Designing a nanobody against the RRM domain of RNA exonuclease 5

A helix-borne phenylalanine, with leucines nearby, marks this site on the RRM domain of human RNA exonuclease 5. Beside it runs a strand whose backbone is open to hydrogen bonding.

Target sequence: GSIYLSGVSETFKEQLLQEPRLFLGLEAVILPKDLKSGKQKKYCFLKFKSFGSAQQALNILTGKDWKLKGRHALTPRHLH

Starting nanobody: QVQLQESGGGLVQAGGSLRLSCAASEHSGNIYQVGWFRQAPGKEREFVAAIYIIKGKLYYADSVKGRFTISRDNAKRTQYLQMSSLKPEDTAVYYCAAQVKDDSYTPTEYKIYWGQGTQVTVSS

Predicted structure:
């Protein structure tokens, strides 16, 4: 399962390493970039091994400690 | 696909030391972060230590600060966990992890890979 998150910082992918409840089920962090500027967007997608892991992560990340906005979502993916 | 192999686990008396190693396979790509986690029986896996490779920044769980040291040999693609002043509470399976940047797709993916674990047992 995958989730969409908005309001993420540039250091978000590093911060996830320190939260085992999120990191254990995590398969990938997907960080879109603005095509013109090359800068990281302020939203991302997280891929998890299961829907249950994704739901747990959504509860944690939208809760009082992280206060992000998010939802279940399909990940965008294009092979170059 | 990145493969990680841990070694160096074993049985040690309290107060003792061990050095764990984790080697990444050839063709492991662009490793962005590496870390160690541990899991004691009946408990959730917890963070131990990590290196954010680009900036060389080190992170430690409070429970291991001053006793454990994470390091990396970039030429060997190997990370280490030097454990000192070991306590029975440090008994766990220790897992190596790596976050690898994958530019094969747009948007970029930072994929997570795990080793299989190595047992550390600290007797009193």

Every structure and outcome here is a computed prediction, and none comes from an experiment. Numbering is sequential along each chain, with no antibody scheme.

At the start, the binder's third hypervariable loop, CDR3, lies along that strand, with Thr108, Tyr110 and Ile112 making backbone hydrogen bonds to target Leu31, Val29 and Glu27. Its framework residues Phe37 and Trp114 cover target Phe23, while CDR1 and CDR2 meet target Lys13, Glu14 and Leu17. Each variant makes edits to the reference, the best nanobody so far, and is compared with it.

1. Tyrosine 52 to glutamate in CDR2, with serine 104 to tyrosine in CDR3, is expected to give a much weaker binder. Tyr52 normally rests against target Glu14 and hydrogen bonds to it, whereas Ser104 only grazes the target's C-terminal end. The variant cannot be placed reliably, so repulsion between the glutamates is only a plausible cause.

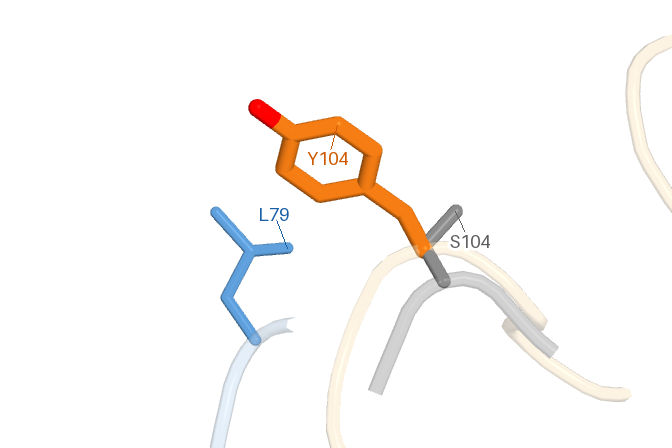
Serine 104 to tyrosine is laid onto the reference pose near target Leu79, with the old side chain gray, the new one orange and the target blue. Throughout, dashed lines are the polar contacts of just the one model drawn; the text follows the consensus of the predictions, so the two can differ.

2. With tyrosine 32 to lysine in CDR1 and glutamate 109 to glutamine in CDR3, the prediction is a weaker binder. Lys32 gives up the tyrosine's packing and hydrogen bond with target Lys13, a like charge. Gln109 still touches target Ile30 but, being neutral, loses the salt bridge to target Arg77. Either loss could matter.

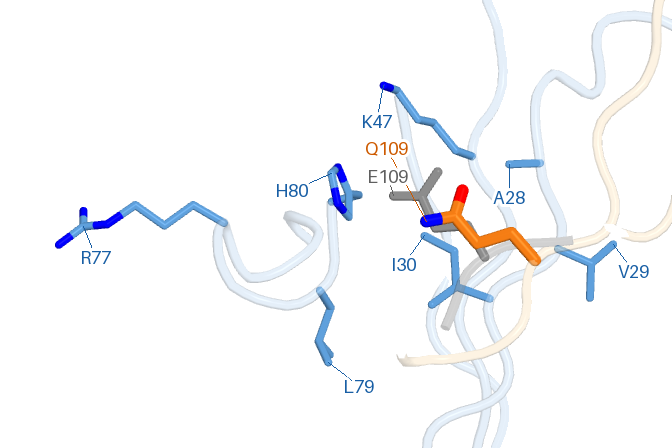
Glutamate 109 to glutamine is shown with target Ala28, Ile30 and Arg77.

3. Tyrosine 59 to phenylalanine in CDR2 and tyrosine 110 to glutamine in CDR3 make a far weaker binder in the prediction, with no dependable pose. In the reference, Tyr59 only brushes target Gln18, but Tyr110 lies against target Lys13 and Leu31. Losing that broad aromatic surface is the likelier cause.

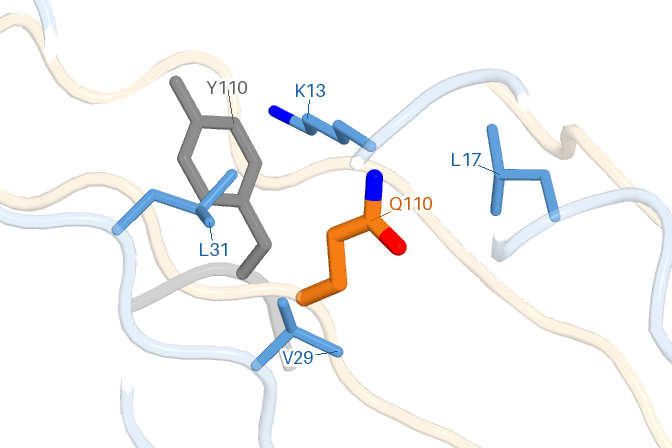
Tyrosine 110 to glutamine appears among target Lys13, Leu17, Val29 and Leu31.

4. Alanine 97 to serine and tyrosine 105 to phenylalanine, both in CDR3, leave expected binding about the same, and the reference stays. The more polar Ser97 loses contact with target Phe23. Phe105 still leans on target Arg77, but no longer hydrogen bonds to it or packs against target His78 and Leu79. New contacts, such as binder Phe47 with target Leu17, may compensate.

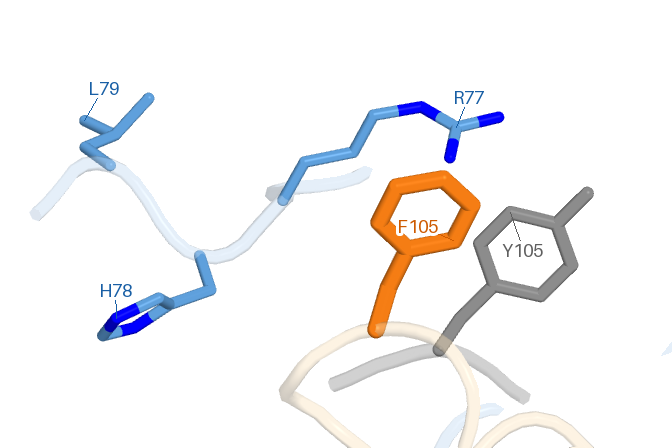
Tyrosine 105 to phenylalanine is drawn beside target Arg77, His78 and Leu79.

5. The variant carrying tyrosine 105 to glycine and isoleucine 112 to threonine is expected to be a much weaker binder. No trustworthy pose emerges. In the reference, Tyr105 covers the target's C-terminal end and Ile112 nestles against target Phe23, Leu26 and Glu27. Glycine may loosen CDR3, and the smaller, polar threonine probably suits that hydrophobic patch poorly.

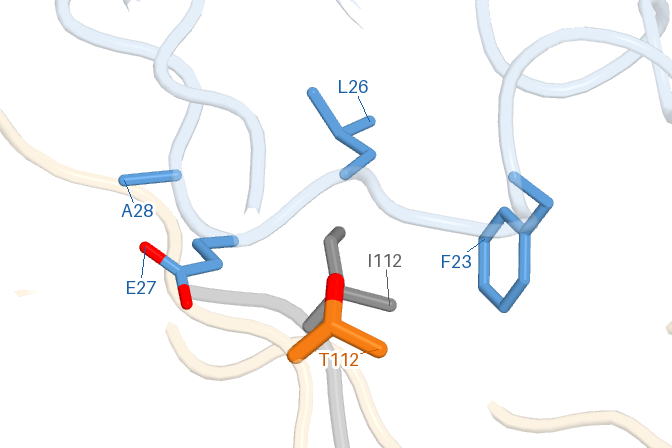
Isoleucine 112 to threonine is shown with target Phe23, Leu26, Glu27 and Ala28.

6. Threonine 106 to glutamate and lysine 111 to arginine, both in CDR3, are expected to give a stronger binder, which becomes the reference. Where Thr106 hydrogen bonds to target His78 and His80, the longer Glu106 bonds to the backbone of target Lys33 and Leu79 and packs against both, as well as target Leu35. Arg111 makes little contact and escapes the lysine's unfavorable closeness to target Arg77. Both edits may contribute.

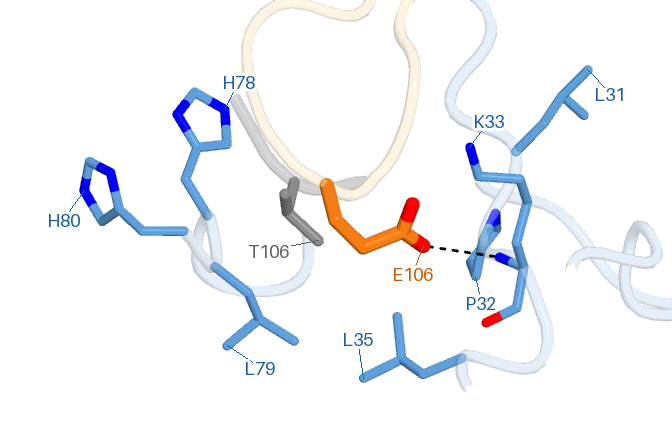
Threonine 106 to glutamate appears with target Lys33, Leu35, His78, Leu79 and His80.

7. Glutamate 106 to tyrosine, together with threonine 108 to asparagine, yields a far weaker predicted binder. Tyr106 leaves target Lys33 and Leu35 for target Ile30, Pro76 and Arg77. Asn108 keeps the backbone bond to target Leu31 and adds contacts, but binder Tyr32 loses its hydrogen bonds to target Lys13 and Glu14. The local gains seem to come at the price of a shifted pose.

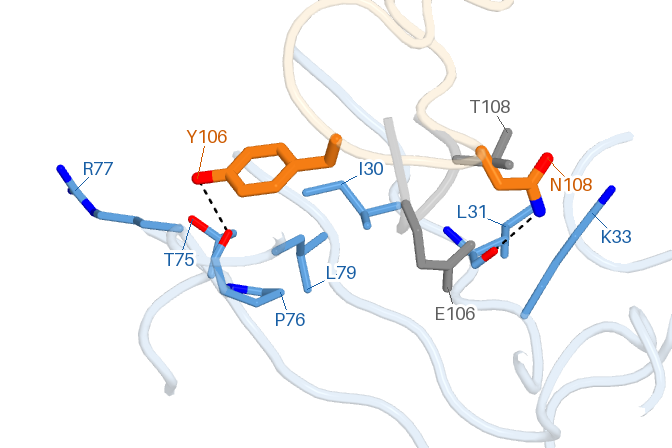
Glutamate 106 to tyrosine and threonine 108 to asparagine are shown near target Ile30, Leu31, Lys33 and Pro76, with the old binder laid onto the new pose.

8. With glutamine 99 to methionine and tyrosine 105 to glutamate in CDR3, the prediction is a stronger binder, and both edits are carried forward. Met99 replaces a hydrogen bond to the backbone of target Lys13 with packing against that residue, as suits a flexible, nonpolar side chain. Glu105 stays against target His78 and adds a hydrogen bond to it. These changes apparently outweigh binder Glu106 losing target Leu79.

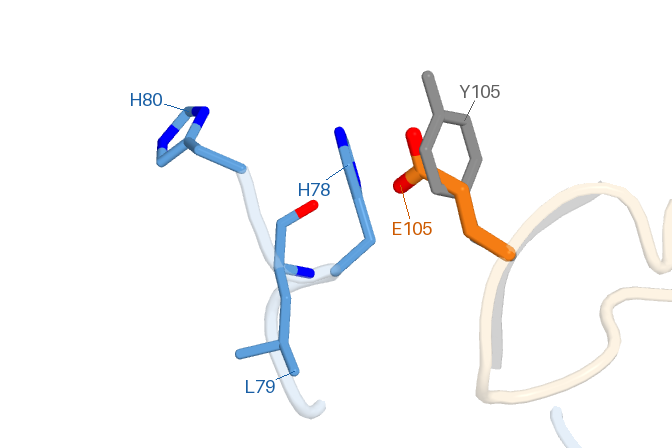
Tyrosine 105 to glutamate is drawn beside target His78, Leu79 and His80.

9. Tyrosine 32 to lysine, now paired with isoleucine 112 to leucine, is expected to make a much weaker binder. Lys32 forfeits the ring's packing and hydrogen bonds with target Lys13 and Glu14. Leu112 keeps target Phe23 and Leu26 and the backbone bond to target Glu27, though not the packing there. The contacts point more to position 32, without clearing the leucine.

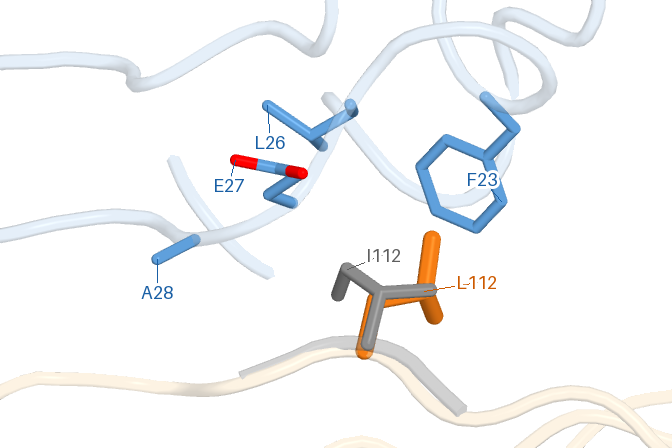
Isoleucine 112 to leucine appears with target Phe23, Leu26 and Glu27.

10. Leucine 58 to threonine in CDR2 and glutamate 106 to aspartate give a weaker predicted binder. Position 58 has no lasting contact before or after. Asp106 keeps the charge but loses glutamate's hold on target Lys33 and Leu35. Since aspartate is one carbon shorter, charge without reach seems insufficient here.

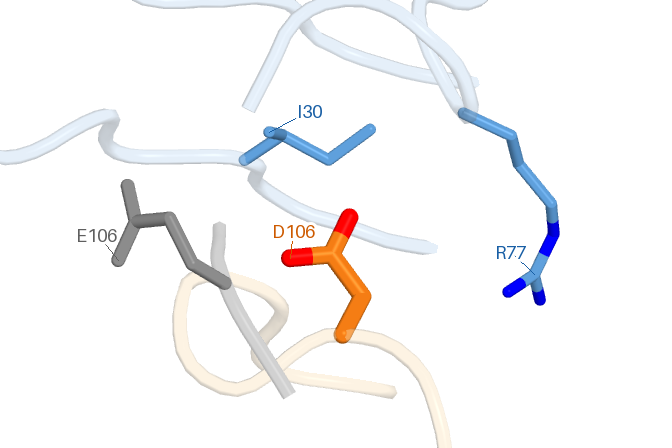
Glutamate 106 to aspartate is shown near target Ile30 and Arg77, with the old binder laid onto the new pose.

11. After tyrosine 32 to asparagine and tyrosine 110 to arginine, a weaker binder is expected. Asn32 lets go of target Lys13 and Glu14. Arg110 preserves the backbone bond to target Val29 and contact with target Leu31, but brings positive charge close to target Lys13 and Lys33. Repulsion probably compounds the lost aromatic packing.

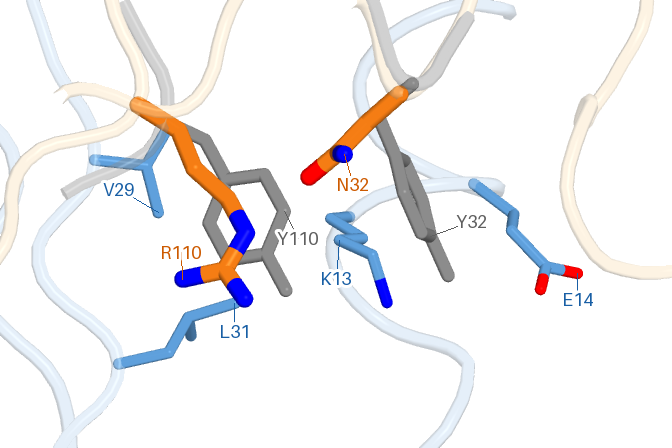
Tyrosine 110 to arginine and tyrosine 32 to asparagine appear with target Lys13, Glu14, Val29 and Leu31.

12. The variant with glutamine 33 to alanine in CDR1 and proline 107 to alanine in CDR3 is expected to be a stronger binder and takes over as the reference. Both positions lose contacts: Gln33 engages target Lys13, Glu14 and Leu17, and Pro107 sits on target Ile30 and Pro32, whereas the alanines only skim the surface. Elsewhere, binder Tyr52 gains target Leu17, and binder Met99 moves from target Lys13 to Phe23. Extra room or loop freedom may permit this hydrophobic packing.

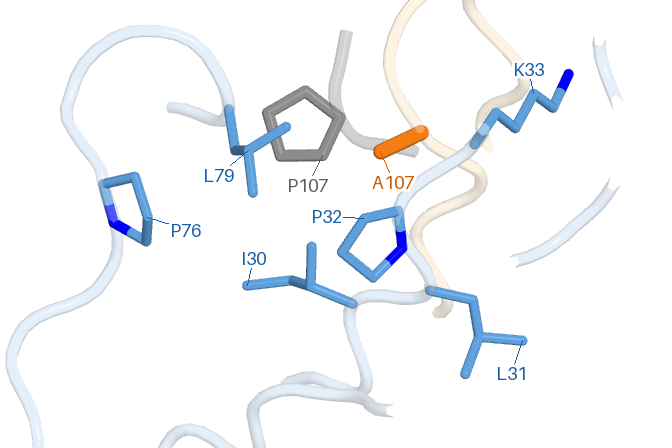
Proline 107 to alanine is drawn with target Ile30, Pro32, Lys33 and Leu79.

13. Tyrosine 59 to histidine and alanine 107 to serine make no appreciable difference to predicted binding, so neither is kept. His59 lies against target Gln18 as the tyrosine does, and Ser107 remains as peripheral as alanine. Added hydrogen bonds, including one from binder Tyr52 to target Gln18, bring no evident benefit.

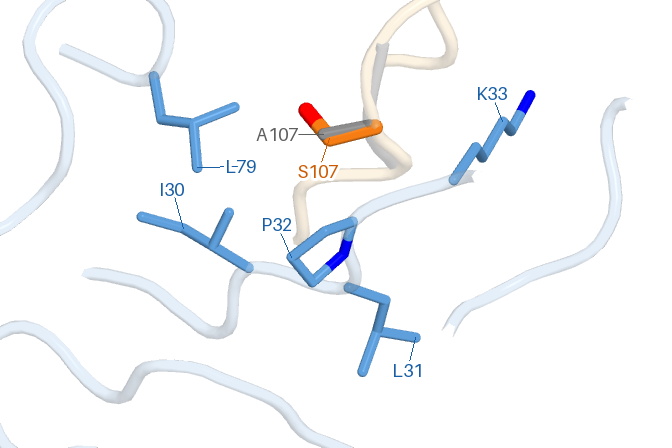
Alanine 107 to serine is shown with target Ile30, Pro32, Lys33 and Leu79.

14. Glutamate 106 to methionine with isoleucine 112 to tyrosine is expected to produce a weaker binder. Met106 retains the backbone bond to target Lys33 and contact with target Leu35, and adds target His78, but lacks the negative charge. Tyr112 reaches the backbone of target Lys13 and leaves target Phe23, as does binder Met99. The bulky ring may disrupt packing around that phenylalanine.

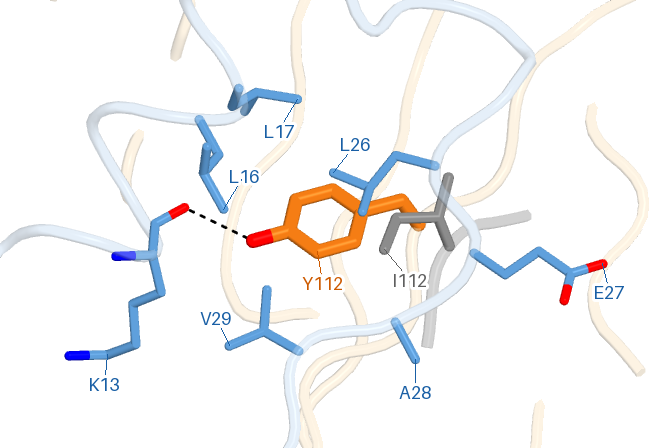
Isoleucine 112 to tyrosine appears among target Lys13, Leu26, Glu27, Ala28 and Val29.

15. With alanine 107 to isoleucine and arginine 111 to histidine, expected binding is essentially unchanged, and the reference stands. Ile107 gains contact with target Ile30, while His111, like arginine, hardly reaches target Glu27 and Ala28. Both positions appear to accept some variety.

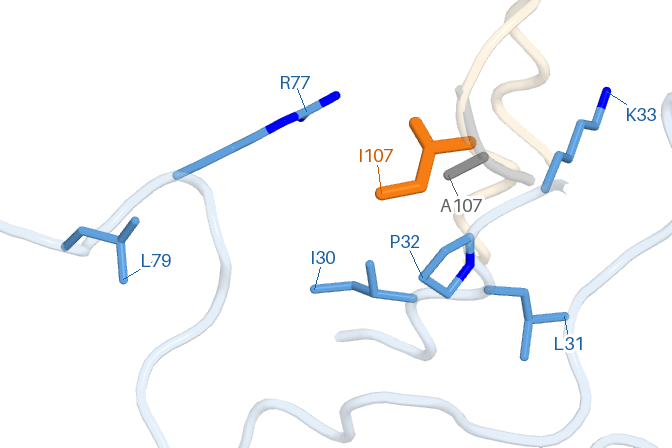
Alanine 107 to isoleucine is drawn beside target Ile30, Pro32 and Leu79.

16. Serine 104 to glutamate and arginine 111 to valine result in a weaker predicted binder. Glu104 keeps serine's backbone hydrogen bond to target Lys33, and Val111 stays at the margin, so local contacts do not explain the decline. Losses elsewhere, including the hydrogen bond from binder Tyr32 to target Glu14, suggest an indirect effect.

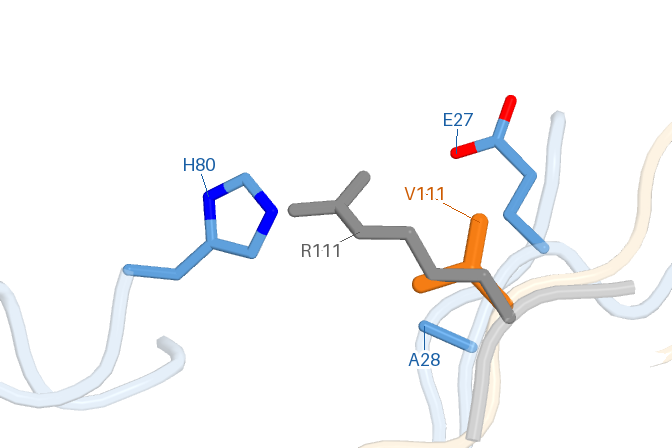
Arginine 111 to valine is shown with target Glu27, Ala28 and His80.

The best design overall is variant 12, expected to be a far stronger binder than the start. It carries Ala33, Met99, Glu105, Glu106, Ala107 and Arg111, and its interface is predicted with confidence.

Final nanobody: QVQLQESGGGLVQAGGSLRLSCAASEHSGNIYAVGWFRQAPGKEREFVAAIYIIKGKLYYADSVKGRFTISRDNAKRTQYLQMSSLKPEDTAVYYCAAMVKDDSEEATEYRIYWGQGTQVTVSS

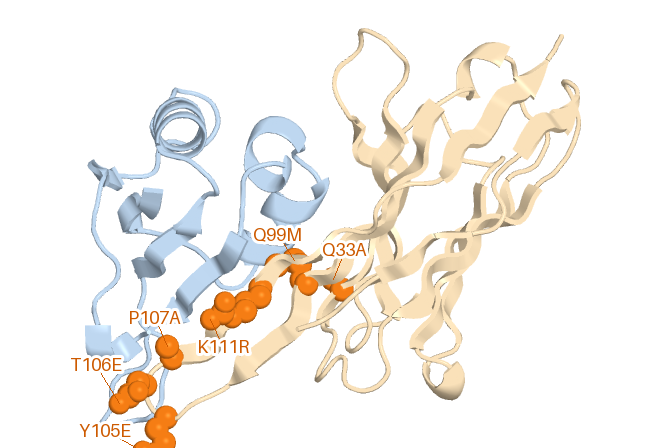
The whole final complex shows the target in pale blue and the binder in pale orange, with side chains that differ from the start as orange spheres.

Because the edits come in pairs, preferences at single positions remain inferences. The predictions favor a CDR3 whose backbone pairs with target Glu27, Val29, Leu31 and Lys33 through binder positions 112, 110, 108 and 106. Around target Phe23 they favor hydrophobic cover from binder Phe37, Met99, Ile112 and Trp114. Near target Lys13 and Glu14 they favor binder Tyr32, Tyr52 and Tyr110, whose rings can pack along charged side chains. Every variant replacing one of these tyrosines or Ile112 is predicted to bind more weakly.

The predictions also favor glutamate at binder positions 105 and 106, near the target's His78 and Lys33, and a small side chain at binder position 33. Position 107 accepts alanine, serine or isoleucine. They argue against shortening binder Glu106 or making it aromatic, placing positive charge beside target Lys13, and placing negative charge beside target Glu14.